The starting design is a nanobody modelled against a YCII-related domain-containing protein from an unclassified Corynebacterium. It sits on a mostly helical patch, which it touches with all three CDR loops and part of its framework.

Target sequence: MKTFLITYMYDTESSTIDQLRPPHRVFLAQLKEEGKLVGSGRLVEGTGAGNAIIILQLSENSTIADVENLLEDDPFCNHNAIDGRTIQVWDPTLKIWD

Starting nanobody: EVQLVESGGGLVQPGGSLRLSCAASGFTFSDYTDSWVRQAPGKGLEWVSYIVESLNLINYADSVKGRFTISRDNSKNTLYLQMNSLRAEDTASYYCARSPGGEDDEWVWGQGTLVTVSS

The two are predicted to dock like this:
């Protein structure tokens, strides 16, 4: 399995983000049911950039382009509500999941 | 507090039609999205359709596009799923669900209604 770390940047005071959060949560619940979601959540405090993280576990043959295509189903993305996102392949050498 | 109650399930032949209803009672203060979710026997959950009324946004699973139509009647506080051209693989328990919008919100689920598509 190949692990991807996605970071979203958006305006935390955006009314559009607030309106899209419920269907965004449906999108995440679908990924969880498909066994693709390791976890997701808001970055509430810290010194770094970013407002939310999504961690996916996909097949070994998956690419960053595959993740970009998958994320176009996220209401945050297909309604242009986020200011930016980053996608990184992550190698979690120590983890509590398989 | 919100409660969701589904109705309209039953036995139907392949190619047939059914209309499911989900009556909501109570009030939700945060933004929300209503969904139809199904679970085939021995399978996981599949989100069939959802509607975001505040944005006039509707989504369907590929497996049901062109056959199912989600709608809502705000005067009756009721969500509908019109299911046409039913197939054996549509056999499932169908649930309505309200997804959370705020930090303290929880998912609200109905008890489900069974749809059986069989000759």
């Amino acid at each position: 399995m190949k692990t991807f770390l996605i970071t979203y940047m958006y305006d935390t005071e955006s009314s559009t983000i607030d309106q899209l959060r419920p269907p965004h949560r449906v999108f995440l619940a679908q990924l969880k049911e498909e066994g693709k979601l390791v976890g997701s959540g808001r970055l509430v405090e810290g010194t770094g950039a970013g407002n939310a993280i999504i961690i996916l576990q996909l097949s070994e043959n998956s690419t960053i382009a595959d993740v970009e295509n998958l994320l176009e189903d996220d209401p945050f993305c297909n309604h242009n509500a986020i200011d930016g996102r980053t996608i990184q392949v992550w190698d979690p050498t120590l983890k509590i999941w398989d | 507090e919100v409660q969701l109650v589904e109705s309209g399930g039953g036995l139907v032949q392949p190619g047939g039609s059914l209309r499911l209803s989900c009556a909501a009672s109570g009030f939700t203060f945060s933004d929300y999205t209503d969904s139809w979710v199904r679970q085939a026997p021995g399978k996981g959950l599949e989100w069939v359709s959802y509607i975001v009324e505040s944005l006039n946004l509707i989504n369907y699973a590929d497996s049901v596009k062109g056959r199912f139509t989600i709608s809502r009647d705000n005067s009756k506080n009721t969500l509908y799923l019109q299911m046409n051209s039913l197939r054996a693989e549509d056999t499932a328990s169908y649930y309505c669900a309200r997804s959370p919008g705020g930090e303290d919100d929880e998912w609200v689920w109905g008890q489900g209604t069974l749809v059986t598509v069989s000759s």

Numbering runs sequentially along each chain and follows no antibody scheme. CDR1 rests on target Pro22 and Pro23, CDR2 covers target Gln19, Leu20, Pro23, Val26 and His79, and CDR3 reaches target Pro22, Arg25 and Arg42. Framework Leu45 and Trp47 lie along the target from Val26 to Glu33.

All structures and outcomes here are computed, with nothing measured in a laboratory. Each variant alters the parent sequence, meaning the best nanobody so far, and is compared with it.

## Variant 1: position 35

Binder Ser35, in CDR1, only grazes target Val26. What does p.Ser35Pro do?

Result: The variant is a much poorer predicted binder, with no reliable placement on the target. Proline may distort the strand supporting the loop.

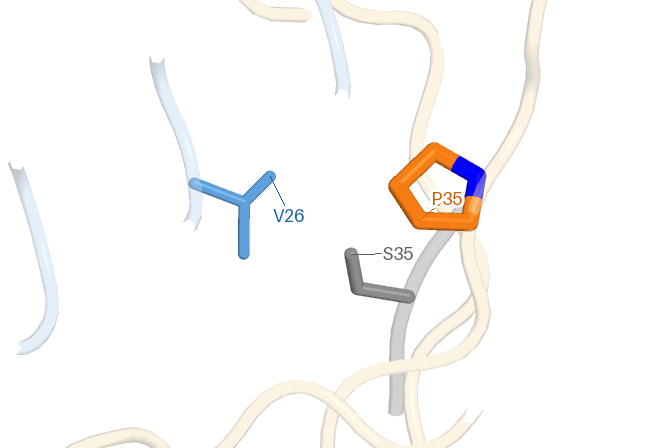
Close-up of p.Ser35Pro, with the old side chain in gray, the new one in orange and target Val26 in blue. Throughout, dashed lines are the polar contacts of just the one model drawn; only those that persist from model to model count as bonds in the text.

## Variant 2: positions 35, 54 and 101

Binder Ser35 brushes target Val26, Ser54 in CDR2 brushes target Gln19, and Gly101 in CDR3 skims target Pro22 and Arg25. How do p.Ser35Asn, p.Ser54Val and p.Gly101His fare together?

Result: The combination is predicted to be deleterious. The complex is too uncertain to interpret, and no single substitution can be blamed.

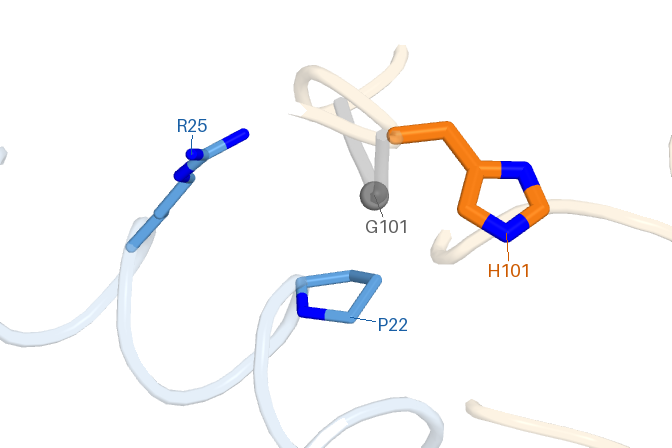
The p.Gly101His substitution with target Pro22 and Arg25.

## Variant 3: position 101

Binder Gly101 has no side chain and hardly meets target Pro22 and Arg25. What follows from p.Gly101Pro alone?

Result: This is a better predicted binder and becomes the parent sequence. Pro101 rests against target Asp18 and Gln19. Binder Glu103 gains contact with target Arg21 and the backbone of binder Asp104 hydrogen-bonds to target Arg25, while framework Trp47 leaves target Ala29. The ring probably adds contact surface and stiffens CDR3 in a shape that suits the helix.

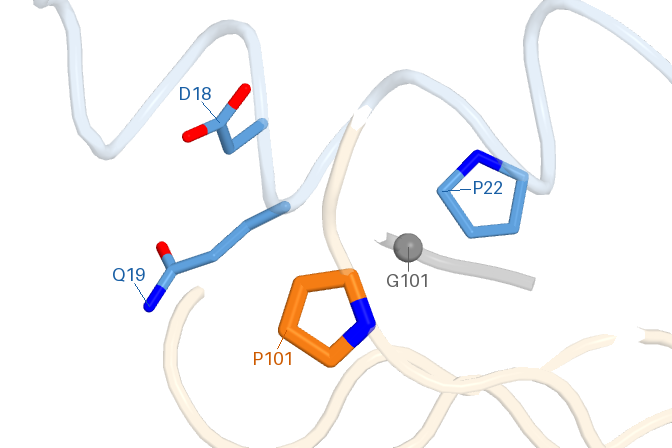
The p.Gly101Pro substitution with target Asp18, Gln19 and Pro22, the old binder laid onto the new pose.

## Variant 4: position 31

Asp31 in CDR1 lies just within reach of target Gln19. Does removing its charge with p.Asp31Asn matter?

Result: The change is predicted to be neutral and is not kept. Asn31 settles against target Gln19 while framework Trp47 loses target Gln30. The charge seems unimportant here.

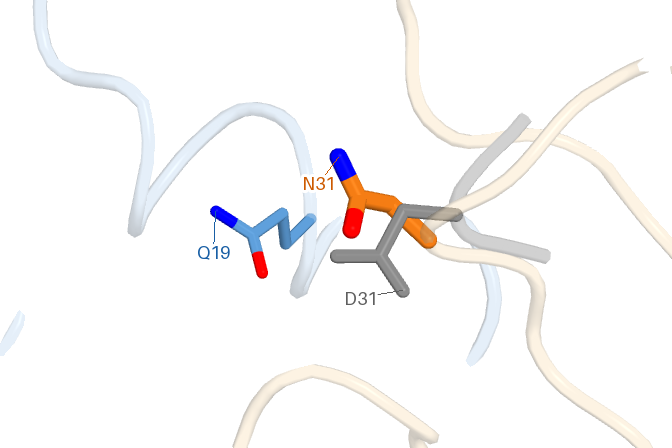
The p.Asp31Asn substitution with target Gln19.

## Variant 5: position 103

Glu103 in CDR3 lies against target Arg21 and Arg42, forms a salt bridge with the latter, and hydrogen-bonds through its backbone to target Arg25. What happens with p.Glu103Tyr?

Result: Predicted to be beneficial, the substitution joins the parent sequence. Tyr103 gives up the salt bridge but keeps the other interactions. Elsewhere, binder Asp31 closes on target Gln19, and binder Leu57 takes over from Val52 against target Pro23. An aromatic ring can lie favorably against arginine, though the benefit may depend on these wider shifts.

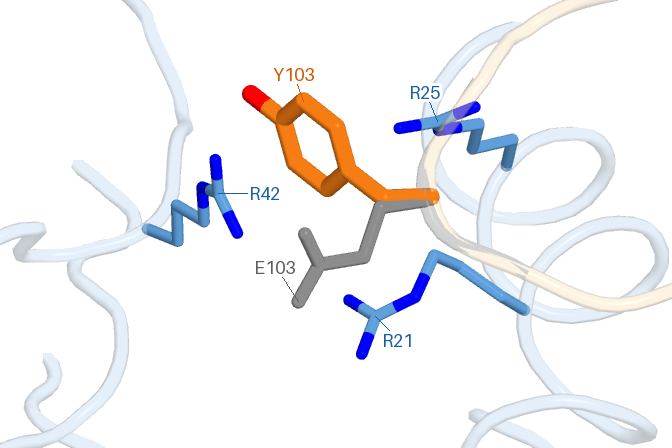
The p.Glu103Tyr substitution with target Arg21, Arg25 and Arg42.

## Variant 6: position 100

Pro100 in CDR3 now makes only glancing contact with target Pro22. How does the design respond to p.Pro100Thr?

Result: It becomes a far poorer predicted binder. Thr100 touches the target just as lightly, but the recently gained contacts of binder Asp31 and Leu57 disappear. This proline may matter mainly for the shape it gives the loop.

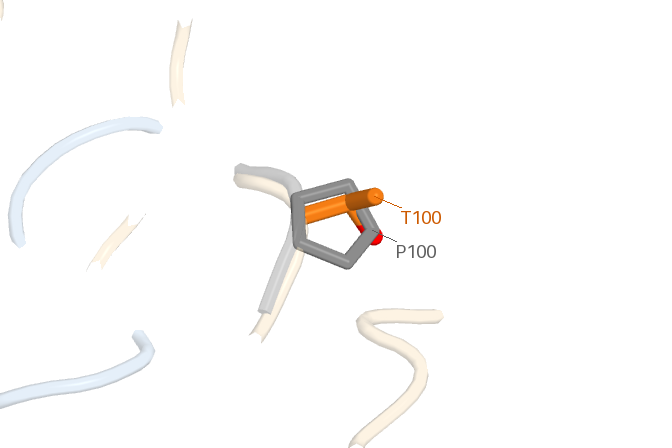
The p.Pro100Thr substitution, with no target residue near enough to draw.

## Variant 7: position 99

Ser99 in CDR3 sits against target Pro22. What is the effect of removing its hydroxyl with p.Ser99Ala?

Result: The predicted effect is neutral, so serine stays. Ala99 keeps the same contact, suggesting that the hydroxyl is dispensable.

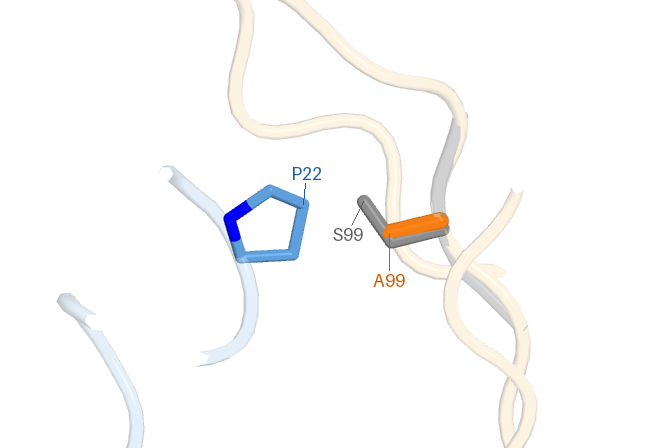
The p.Ser99Ala substitution with target Pro22.

## Variant 8: position 54

Binder Ser54 hydrogen-bonds to target Gln19. What does the aromatic ring of p.Ser54Tyr bring?

Result: The substitution is predicted to be strongly deleterious. Tyr54 leans on target Gln19 without the hydrogen bond, although binder Asp31 now forms one there. Binder Tyr50 and Leu57 lose target Val26 and Pro23, respectively, so the bulky ring may displace CDR2.

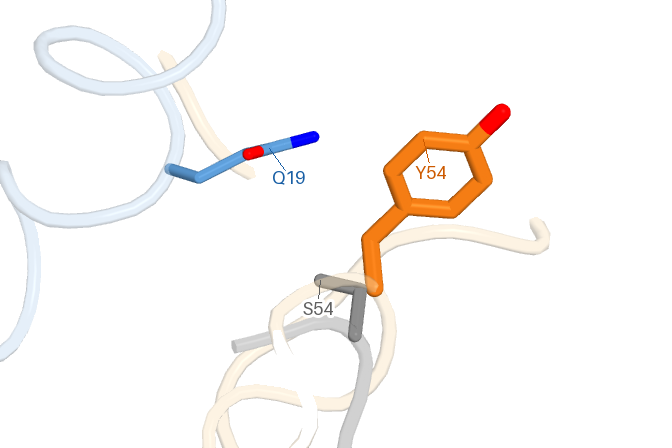
The p.Ser54Tyr substitution with target Gln19.

## Variant 9: positions 31, 52 and 57

Binder Asp31 contacts target Gln19. In CDR2, Val52 scarcely reaches target Gln19 and Pro23, while Leu57 rests on target Pro23 and His79. What comes of combining p.Asp31Asn, p.Val52Ile and p.Leu57Ile?

Result: A better predicted binder emerges, and all three substitutions are carried forward. Ile52 fits against target Gln19, Leu20 and Pro23, Asn31 keeps target Gln19, and Ile57 retains only target His79. Binder Tyr50 trades contact with target Val26 for a hydrogen bond to His79, and binder Leu55 reaches target Thr16. The extra carbon of Ile52 plausibly fills a gap, but its contribution cannot be separated from the others.

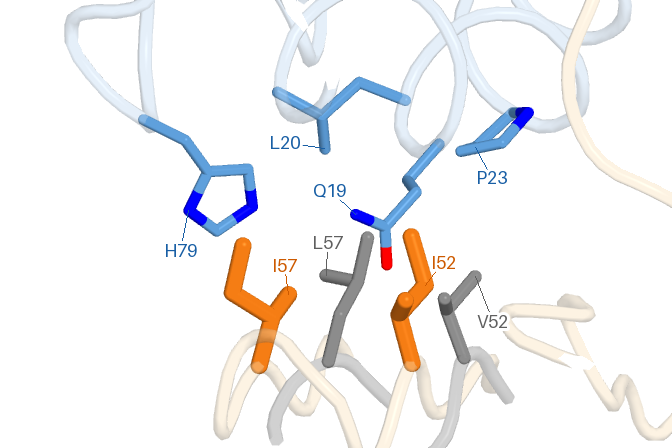
The p.Leu57Ile and p.Val52Ile substitutions with target Gln19, Leu20, Pro23 and His79.

## Variant 10: position 101

Binder Pro101 lies against target Asp18 and Gln19. How does p.Pro101Arg fare, placing a positive charge near that aspartate?

Result: The variant is a much poorer predicted binder. Arg101 touches target Asp18 without a salt bridge, and its backbone hydrogen-bonds to target Arg21. Binder Asp104 gains a salt bridge to target Arg25, but backbone hydrogen bonds from binder Gly102 to target Asp18 and binder Tyr103 to target Arg25 vanish. Losing the ring probably loosens the loop.

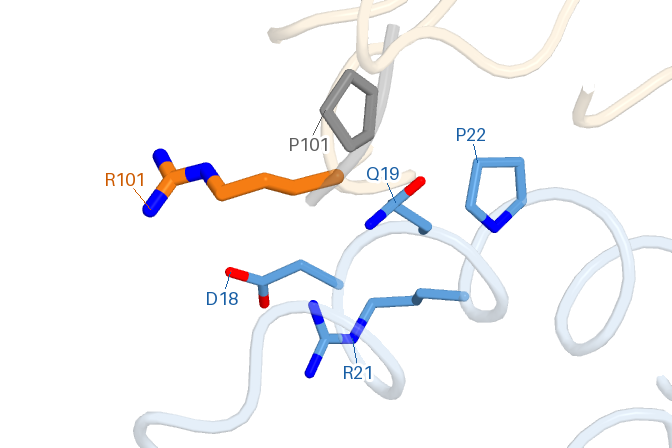
The p.Pro101Arg substitution with target Asp18, Gln19, Arg21 and Pro22.

## Variant 11: position 99

Binder Ser99 still faces target Pro22. What if p.Ser99Asp puts an acid there?

Result: The prediction is strongly deleterious, and no dependable pose is found. A carboxylate is probably costly to bury against a nonpolar ring.

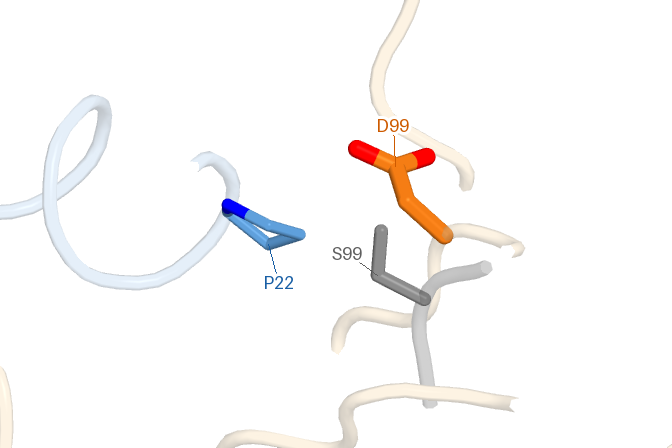
The p.Ser99Asp substitution with target Pro22.

## Variant 12: position 99

Glutamate carries the same charge on a longer arm. What does p.Ser99Glu do where the binder's serine meets target Pro22?

Result: This too is a far poorer predicted binder. Glu99 touches target Pro22, but binder Trp107 no longer does. Since alanine is tolerated, the site appears to favor small, uncharged residues.

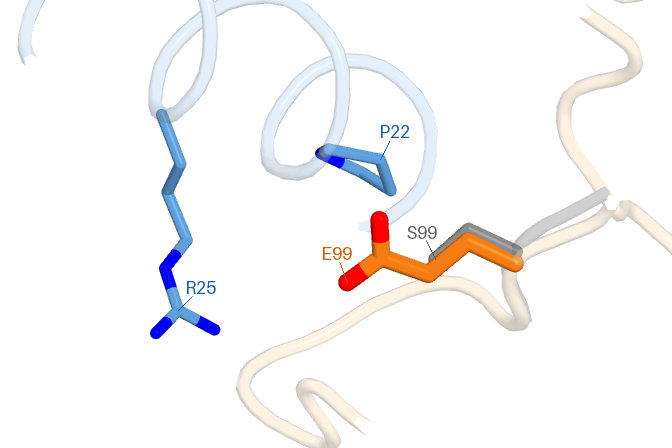
The p.Ser99Glu substitution with target Pro22 and Arg25.

## Variant 13: position 101

With p.Pro101Ser, a small polar residue replaces the ring resting on target Asp18 and Gln19. How does it compare?

Result: Serine is predicted to be highly deleterious. It keeps only target Gln19, which binder Asn31 stops touching. Both a small and a large replacement fare badly, pointing to proline's backbone constraint as the likely asset.

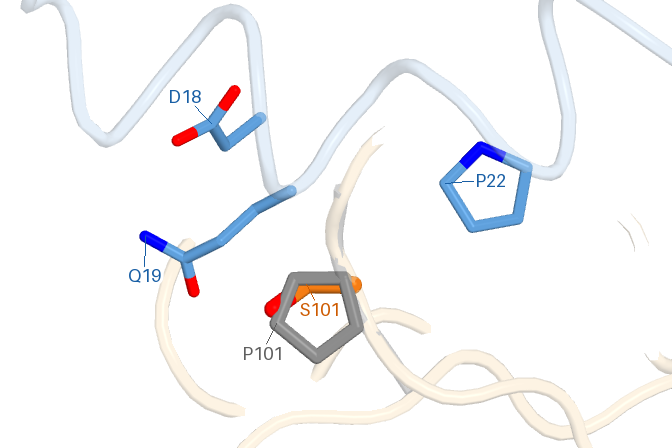
The p.Pro101Ser substitution with target Asp18, Gln19 and Pro22.

## Variant 14: position 54

Binder Ser54 retains its hydrogen bond to target Gln19. What happens when p.Ser54Gln supplies a longer polar side chain?

Result: The variant is a poorer predicted binder. Gln54 merely brushes target Gln19, so the bond seems to depend on serine's short reach.

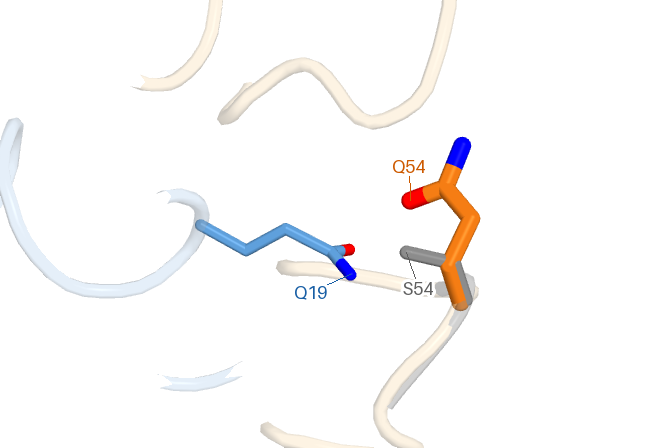
The p.Ser54Gln substitution with target Gln19.

## Variant 15: position 102

Gly102 in CDR3 and target Asp18 share a hydrogen bond between their backbones. What does adding a side chain through p.Gly102Arg do?

Result: It is predicted to be severely deleterious, leaving the nanobody's placement uncertain. The loop may lack room for arginine or need backbone angles that favor glycine.

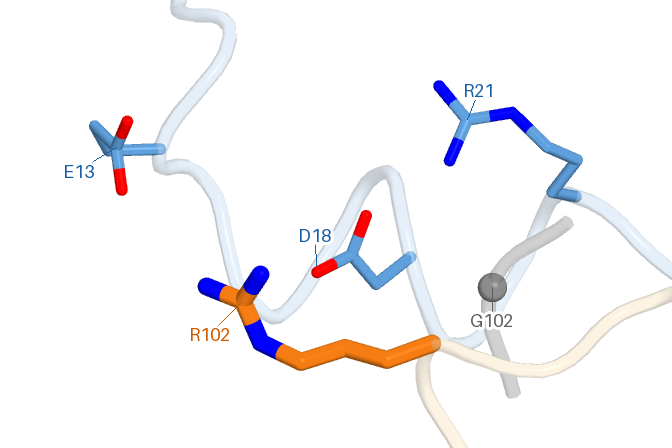
The p.Gly102Arg substitution with target Glu13, Asp18 and Arg21.

## Variant 16: position 102

How does the opposite charge, p.Gly102Glu, behave at this backbone link to target Asp18?

Result: Again the variant is a much poorer predicted binder. Glu102 loses the hydrogen bond and hardly meets target Asp18. With both charges disfavored, glycine's size or flexibility is the likelier requirement.

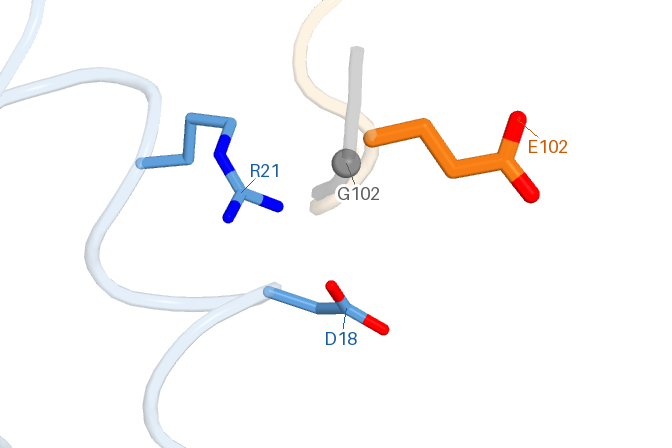
The p.Gly102Glu substitution with target Asp18 and Arg21.

## Variant 17: positions 54, 57 and 103

Binder Ser54 bonds to target Gln19, and binder Ile57 touches target His79. Binder Tyr103 lies against target Arg21 and Arg42 and hydrogen-bonds to target Arg21 and Arg25. What do p.Ser54Ala, p.Ile57Gly and p.Tyr103Pro do together?

Result: The set is predicted to be strongly deleterious. Ala54 touches target Gln19 without bonding, Gly57 makes no lasting contact, and Pro103 keeps only the backbone bond to target Arg25. Binder Tyr50 also loses its bond to target His79. These losses probably add up, but their shares are unknown.

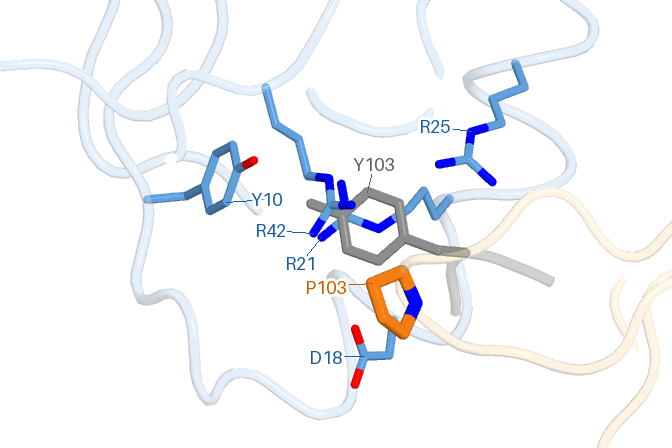
The p.Tyr103Pro substitution with target Tyr10, Asp18, Arg21, Arg25 and Arg42.

## Variant 18: position 103

Binder Tyr103 engages target Arg21, Arg25 and Arg42. What happens when p.Tyr103Glu restores the original residue in the current parent sequence?

Result: The reversal is predicted to be neutral, and tyrosine stays. Glu103 keeps the backbone bond to target Arg25 and forms salt bridges with target Arg21 and Arg42, perhaps offset by repulsion from nearby target Asp18. Tyrosine's earlier advantage apparently depends on the surrounding sequence.

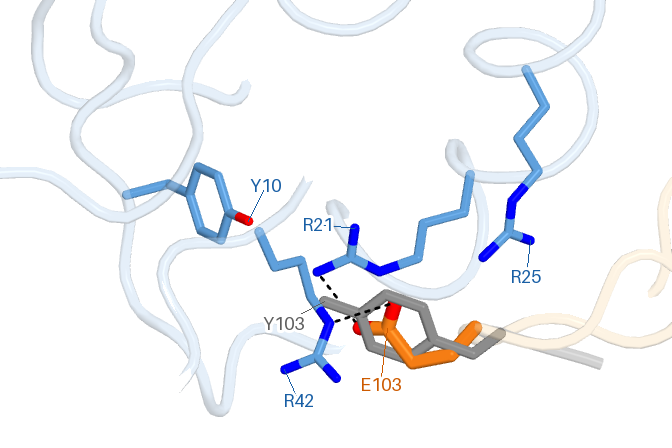
The p.Tyr103Glu substitution with target Tyr10, Arg21, Arg25 and Arg42.

## Variant 19: position 50

Tyr50 in CDR2 rests on target Pro23 and hydrogen-bonds to target His79. What is the effect of p.Tyr50Asn?

Result: The variant is a far poorer predicted binder and cannot be placed with confidence. Asparagine is probably too short to serve both roles.

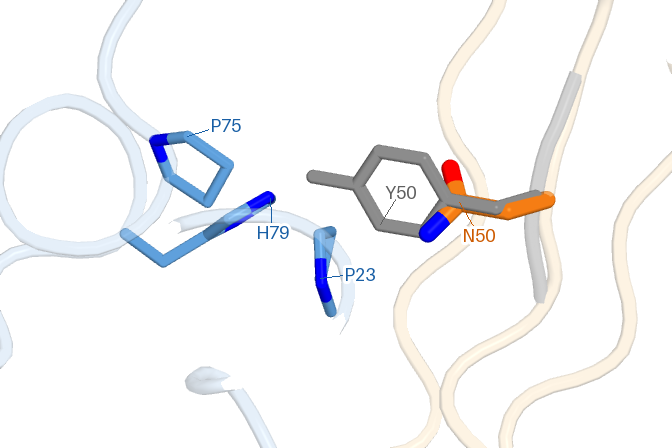
The p.Tyr50Asn substitution with target Pro23, Pro75 and His79, the variant laid onto the earlier design's pose.

## What the predictions favor

The best design is variant 9, a far better predicted binder than the start, with a confidently modelled interface. It carries p.Asp31Asn, p.Val52Ile, p.Leu57Ile, p.Gly101Pro and p.Glu103Tyr.

Final nanobody: EVQLVESGGGLVQPGGSLRLSCAASGFTFSNYTDSWVRQAPGKGLEWVSYIIESLNIINYADSVKGRFTISRDNSKNTLYLQMNSLRAEDTASYYCARSPPGYDDEWVWGQGTLVTVSS

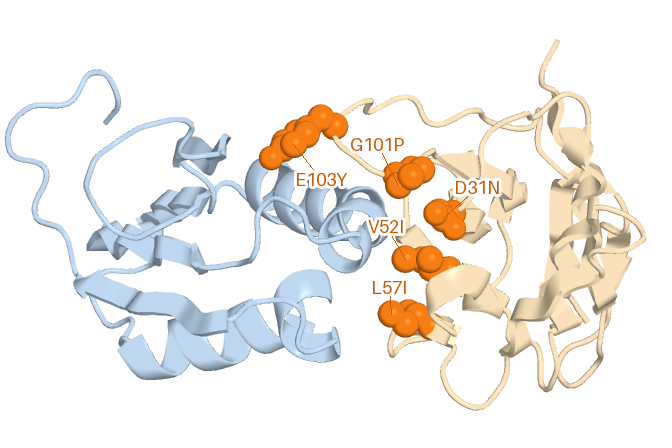
The final complex, with the target in pale blue, the binder in pale orange and side chains that differ from the start as orange spheres.

The predictions favor CDR2 and CDR3 fitting closely around the target's helical stretch from Thr16 to Val26, supported by binder Asn31, Thr33, Trp47 and Trp107. In CDR3, they favor serine or alanine at 99 against target Pro22, prolines at 100 and 101, and glycine at 102 for the backbone bond to target Asp18. Either tyrosine or glutamate at 103 suits the target's arginines in the final setting.

In CDR2, they favor tyrosine at 50 spanning target Pro23 and His79, serine at 54 bonding to target Gln19, and hydrophobic side chains at 52, 55 and 57. The binder changes they warn against are acids at 99, larger residues at 54, a short polar residue at 50, proline at 35, and replacements within the Pro100, Pro101 and Gly102 stretch, even where a nearby target charge looks inviting.